Substitutions in a nanobody against a Lysobacter terminase subunit

The target is a putative terminase small subunit from Lysobacter, possibly one domain of it: MSSGFYSPEELSAHWRVPAKTLERWRTEGIGPRFCKIAGHVRYRHDDVEQFETASMRSSTTTPAQVSA

The starting nanobody, numbered sequentially along its chain, is: EVQLVESGGGTVQPGGSLRLSCEVSGTDFSLFRSGWDRQAPGKQRELVATIVGESLIDYADSVKGRFAISRDKDKNTVYLEMNNLKPEDTAVYYCDVLYRPPGSTTLELSWGQGTQVTVSS

Backbone model:
Amino acid sequence: MSSGFYSPEELSAHWRVPAKTLERWRTEGIGPRFCKIAGHVRYRHDDVEQFETASMRSSTTTPAQVSA
Amino acid sequence: EVQLVESGGGTVQPGGSLRLSCEVSGTDFSLFRSGWDRQAPGKQRELVATIVGESLIDYADSVKGRFAISRDKDKNTVYLEMNNLKPEDTAVYYCDVLYRPPGSTTLELSWGQGTQVTVSS
């Protein structure tokens, strides 16, 4: 099967983040790693997953002590 | 799985302000992205604001400078502060999250039931 890349549009759909936002993040040097394949921006699945893991905030069941 | 409860909607005059809240509850989940969408009658649902991780924020062009998304650090609550409201902001506003359930490597999407915002004189 393919090497497991997202196009900018596919990643946009996966994260529900506009493609122009992903472009801005690329220009600003933030967001997941990307590469160019035949002149087209691509995101490796592994790099996307690594970014997701690094960005996540863990949560547990309804907080016991500091509920608003 | 997670549950989302939106609140803070209502009716306000043009130029007014509202603050929407979305409480996210569940067992041992990890949040990646939180966001707000809206849907006006007869229109498609549109993205309003997103926050990815702790600080990667983006807004629809139509709301930039007027709306602010945030997340409470100590609670699983997502906020949308809406200022200088206009009649075209009238819609049902939905909170959504992309999260990883316990023991999963995939992101799952969950939506709230929606809260009505009406801007009219």

All structures and binding effects here are computed, not measured.

1. Rank L31F + R33K + V52G + L107K against the starting design, the initial reference: which has the stronger predicted binding? The reference, by far. In it, binder L31 and R33 (CDR1) hydrogen-bond to the target backbone, L31 at R57 and R33 at W15 and R16. Binder V52 (CDR2) rests on target W25, and L107 (CDR3) on target E52. The variant cannot be placed reliably. Glycine removes a nonpolar side chain and lysine offers fewer hydrogen-bonding directions than arginine, but neither is tested alone.

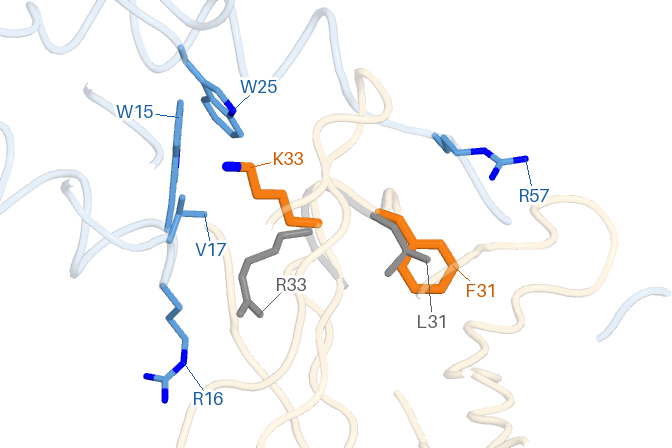
R33K and L31F overlaid on the reference pose near target W15, R16 and R57, with old side chains gray, new ones orange and target residues blue. Each close-up shows one of several predicted models, with close polar atoms joined by dashes; the discussion ignores those that don't recur across predictions.

2. Does F29H + E54W + R100Y leave predicted binding unchanged? No, it goes down. Binder F29 (CDR1) originally meets target S59, and E54 (CDR2) lies against target R57. Binder R100 (CDR3) forms a salt bridge with target E52, hydrogen-bonds to T53 and touches M56. The variant's position is uncertain, but tyrosine cannot supply that salt bridge, which may contribute.

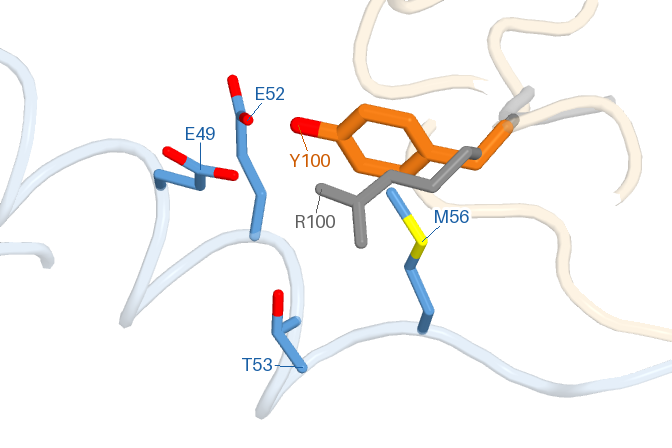
R100Y overlaid on the reference pose beside target E52, T53 and M56.

3. What is the predicted binding outcome of L56M? No meaningful shift. This CDR2 leucine sits on target W25 and F51. The longer, flexible methionine keeps both and also reaches target I30 and G31, yet the wider contact brings no evident benefit. Leucine stays.

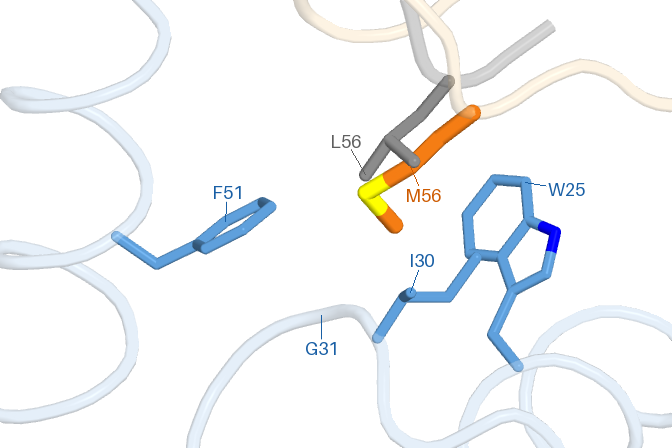
L56M among target W25, I30, G31 and F51.

4. Rank D28G + I57T + D58T against the reference: which is expected to bind more strongly? The variant, which becomes the reference. Binder positions 28 (CDR1) and 57 (CDR2) previously only graze the target; now G28 makes a backbone hydrogen bond to target S59, and T57 one to target R24. Binder T58 gives up aspartate's salt bridge with R24, keeps the hydrogen bond to target T21 and adds contact with P18. Threonine's hydroxyl and methyl plausibly suit this partly polar patch, though the three substitutions share the credit.

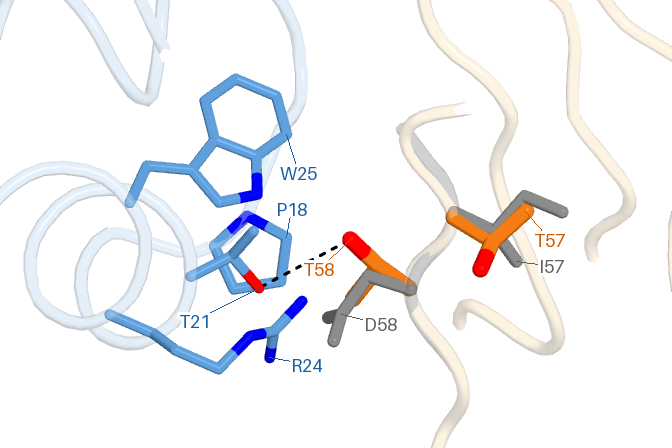
D58T and I57T near target P18, T21, R24 and W25.

5. Does S30Q + F32L + E54Q leave modelled binding unchanged? No, it drops sharply, and no dependable pose emerges. In the reference, binder S30 touches target M56, and E54 now pairs with the charge of target R57. Binder F32 (CDR1) nestles among target W15, F51, E52, S55 and M56. Leucine may fill that pocket less well than a ring, while glutamine at 54 forfeits the charge pair.

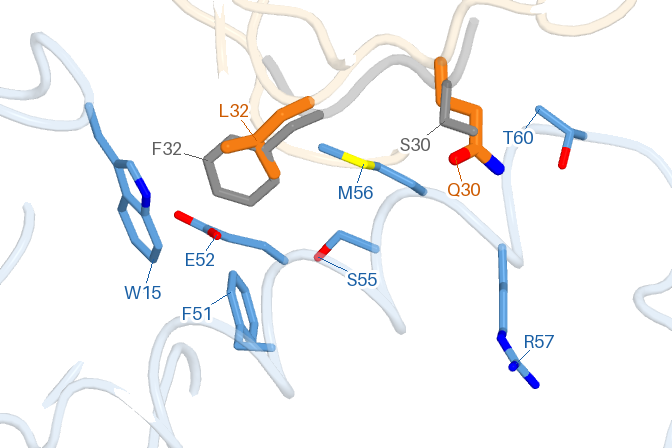
F32L and S30Q near target W15, F51, E52, S55 and M56.

6. What is the computed binding outcome of S55T? Essentially no shift. Neither serine nor threonine at this CDR2 position makes lasting contact with the target, so the added methyl presumably has little to act on. The reference stands.

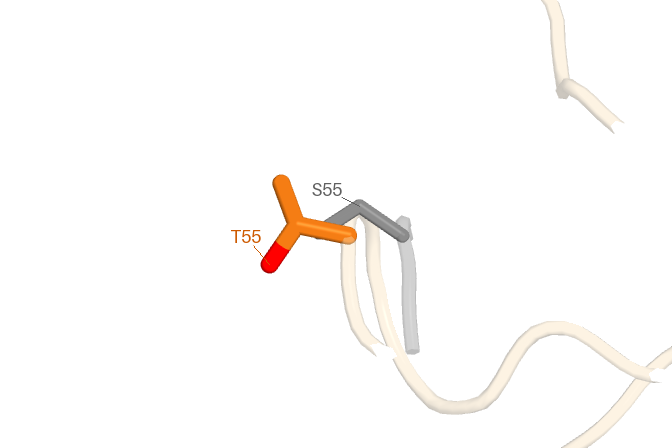
S55T, with no target residue close enough to draw.

7. Rank F29M + F32D + L107I against the reference: which should bind more strongly in the model? The reference, by a wide margin. Binder F29 hydrogen-bonds through its backbone to target S59, L107 leans on target E52, and F32 occupies its pocket. The variant's contacts are unresolved. Aspartate at 32 would put a negative charge among aromatic rings and beside target E52, a likely but unisolated liability.

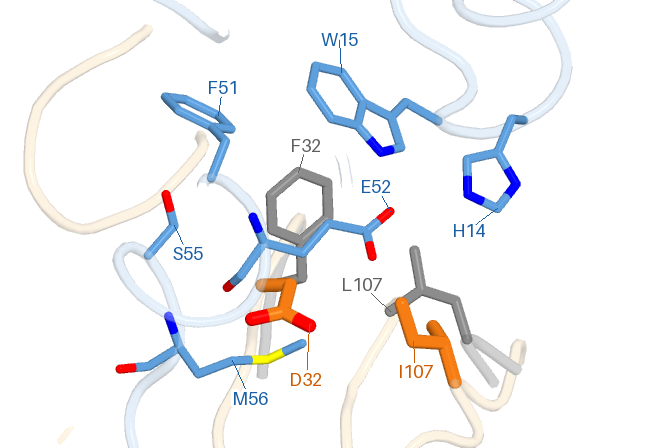
L107I and F32D overlaid on the reference pose near target H14, W15, F51 and E52.

8. Does G53S leave predicted binding unchanged? No, it weakens. The CDR2 glycine just brushes target S55, whereas serine holds no contact. Neighboring binder V52 loses target W25, although binder L56 gains target I30 and D96 (CDR3) gains a salt bridge with target R16. Glycine may permit a loop shape that serine disturbs.

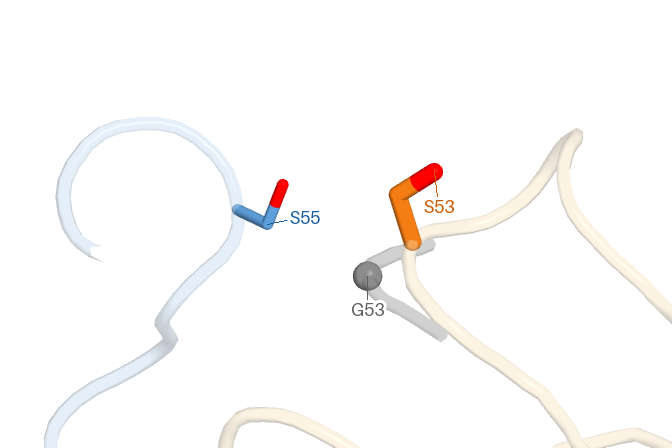
G53S beside target S55.

9. What is the expected binding outcome of G53P + T58K + D96G + L107R? A large reduction, with no trustworthy placement. In the reference, binder G53 and D96 skim target S55 and R16, T58 engages target P18 and T21, and L107 touches target E52. Proline restricts the backbone, and the other substitutions add net positive charge facing a site that carries target R16 and R24. Either effect could matter.

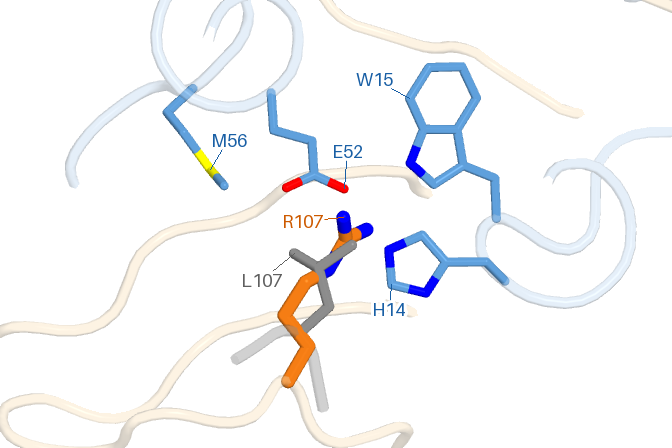
L107R overlaid on the reference pose near target H14, W15, E52 and M56.

10. Rank V52I against the reference: which has stronger predicted binding? Neither; they look equivalent. Binder valine touches target W25 and F51, isoleucine only W25. Elsewhere, binder L56 reaches target I30, L107 reaches target H14, and D96 pairs with target R16. One extra carbon seems tolerated, but valine is kept.

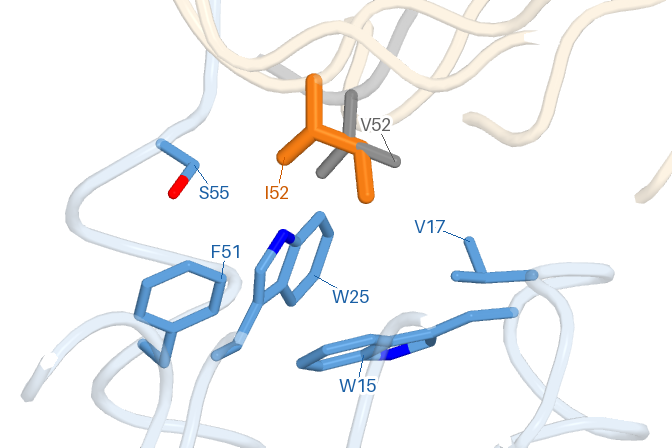
V52I near target W15, V17, W25 and F51.

11. Does L31V + T50R + L56V + L107F leave computed binding unchanged? No, it falls steeply. Beforehand, binder L31 bonds to the backbone of target R57, T50 (CDR2) grazes target R16, L56 covers target W25, and L107 meets target E52. Without a reliable variant pose, causes are guesses: arginine at 50 could repel R16, and valine at 56 may be too short.

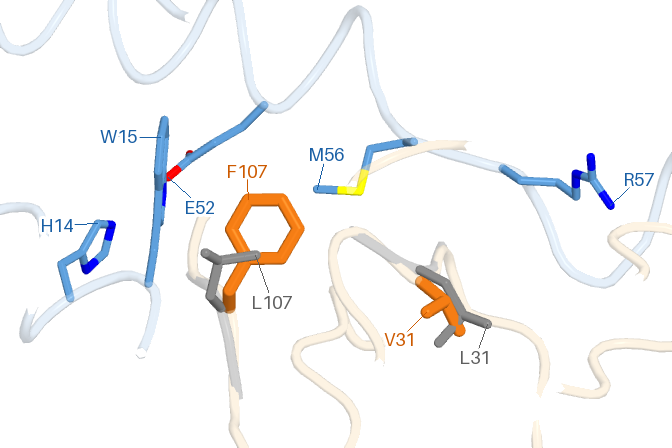
L107F and L31V overlaid on the reference pose near target H14, E52, M56 and R57.

12. What is the predicted binding outcome of L31I + S55T + L56M + L98I? An improvement, and all four carry forward. Binder I31 keeps the backbone bond to target R57, and T55 remains out of contact. Methionine at 56 extends from target W25 to I30 and F51. Binder I98 (CDR3) keeps target W15 and adds R16, which also forms a salt bridge with binder D96. Since S55T and L56M each look neutral alone, the gain may come from the isoleucines or from the combination.

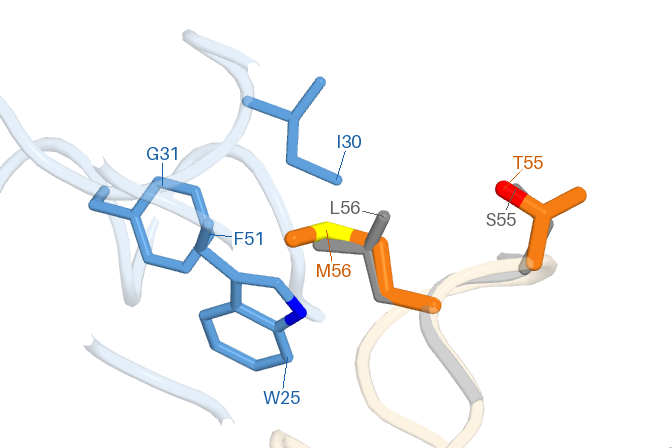
L56M and S55T with target W25, I30, G31 and F51.

13. Rank I31V + M56I + D96R against the reference: which is expected to bind more strongly? The reference, and by a lot. It has binder I31 bonded to the backbone of target R57, binder M56 across target W25, I30 and F51, and D96 paired with target R16. The variant finds no convincing pose. Arginine at 96 would turn attraction into repulsion, and isoleucine lacks methionine's reach.

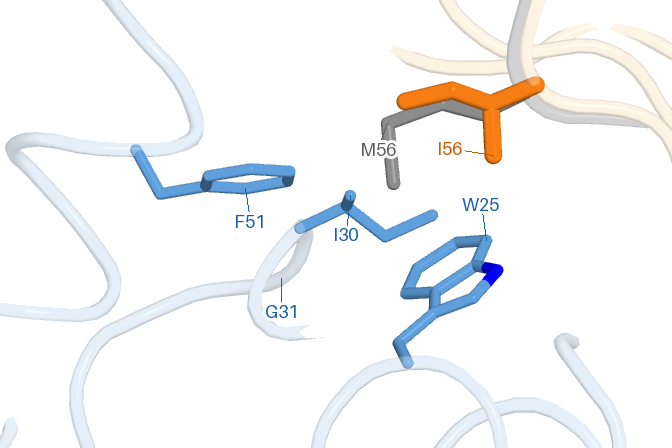
M56I overlaid on the reference pose near target W25, I30, G31 and F51.

14. Does I31L + V52W + R100Y + L107H leave modelled binding unchanged? No, it declines greatly, and the placement is unreliable. I31L merely restores the starting residue beside target R57. Tryptophan at 52 may crowd target W25, where valine fits. Tyrosine again removes binder R100's charge opposite target E52, and histidine makes position 107 more polar against target H14 and E52. Their effects cannot be separated.

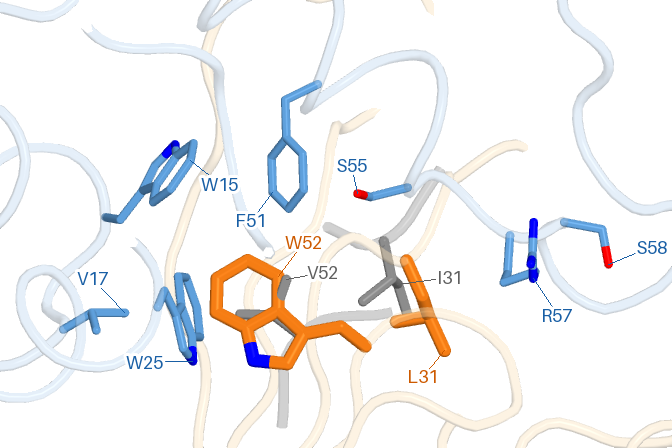
V52W and I31L near target W15, W25, F51 and R57.

15. What is the computed binding outcome of S30K + R33K + R100Y? A large reduction. The reference has binder S30 and R100 on target M56, R100 also bonded to target E52 and T53, and R33 bonded to the backbone of target W15 and R16. The variant's contacts cannot be read with confidence. R33K and R100Y both recur in weaker variants, suggesting that these arginines matter, though neither changes alone.

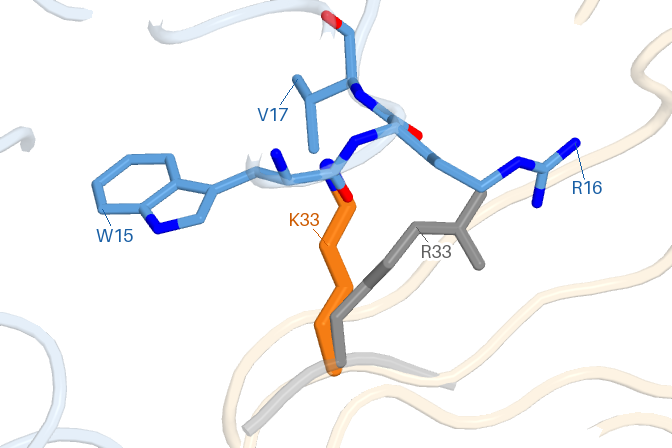
R33K overlaid on the reference pose beside target W15, R16 and V17.

16. Rank S34A against the reference: which has stronger predicted binding? The variant appears stronger and becomes the reference. Neither residue at this CDR1 position steadily touches the target, so contacts do not explain the gain. Removing the hydroxyl might help the nanobody's own packing next to F32 and R33.

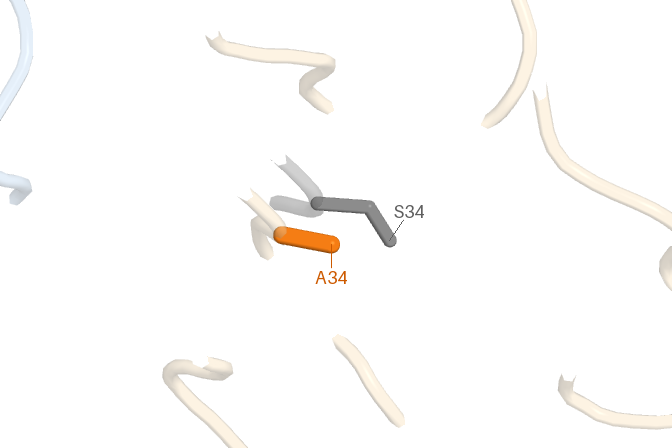
S34A, with no target residue within drawing range.

17. Does V52M + T58Q + L107I leave predicted binding unchanged? No, it goes down sharply. Binder position 52 keeps target W25 but trades F51 for W15, and position 107 keeps target E52 but trades M56 for H14. Glutamine at 58 still touches target P18 and T21 but loses the hydrogen bond to T21. That bond, which both aspartate and threonine make, is a plausible part of the loss.

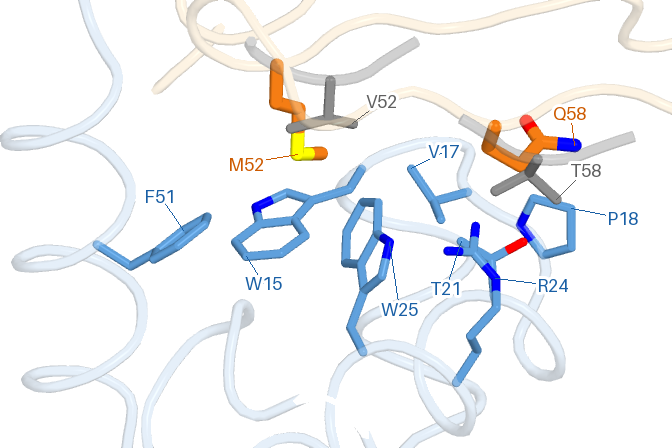
V52M and T58Q near target W15, P18, T21, W25 and F51.

The best design overall comes from trial 16 and carries D28G + L31I + S34A + S55T + L56M + I57T + D58T + L98I. It is predicted to bind far better than the start, with moderate confidence in its interface: EVQLVESGGGTVQPGGSLRLSCEVSGTGFSIFRAGWDRQAPGKQRELVATIVGETMTTYADSVKGRFAISRDKDKNTVYLEMNNLKPEDTAVYYCDVIYRPPGSTTLELSWGQGTQVTVSS

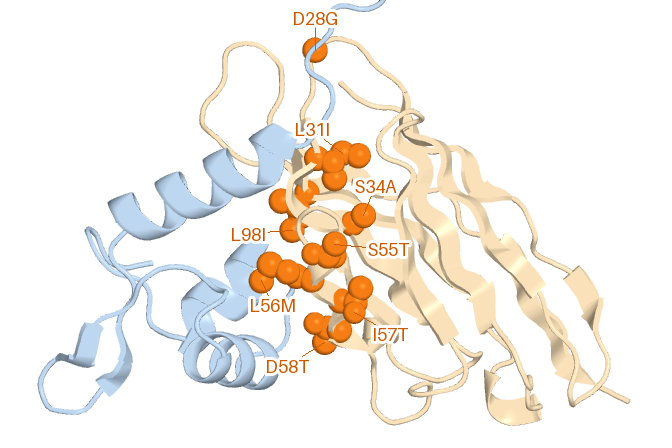
The final complex, with the target pale blue, the binder pale orange and side chains that differ from the start as orange spheres.

The predictions favor a nonpolar center: phenylalanine at binder 32 against target W15, F51 and M56, valine or isoleucine at 52 and leucine or methionine at 56 on target W25, and isoleucine at 98 on target W15. Around it, they favor threonine at 58 hydrogen-bonding to target T21, with T57 bonding through the backbone to target R24. Target R16 is met by binder D37 and D96, while binder R33 holds the adjacent target backbone. Binder R100 and L107 rest on target M56, although R100's earlier salt bridge is absent from the final model. Glycine at 53 and alanine at 34 are each preferred to serine.

The predictions discourage charge or a smaller side chain at 32, very large or absent side chains at 52, added positive charge near target R16, and replacing R33 or R100. These warnings come from combined substitutions, so they are less certain than the single comparisons.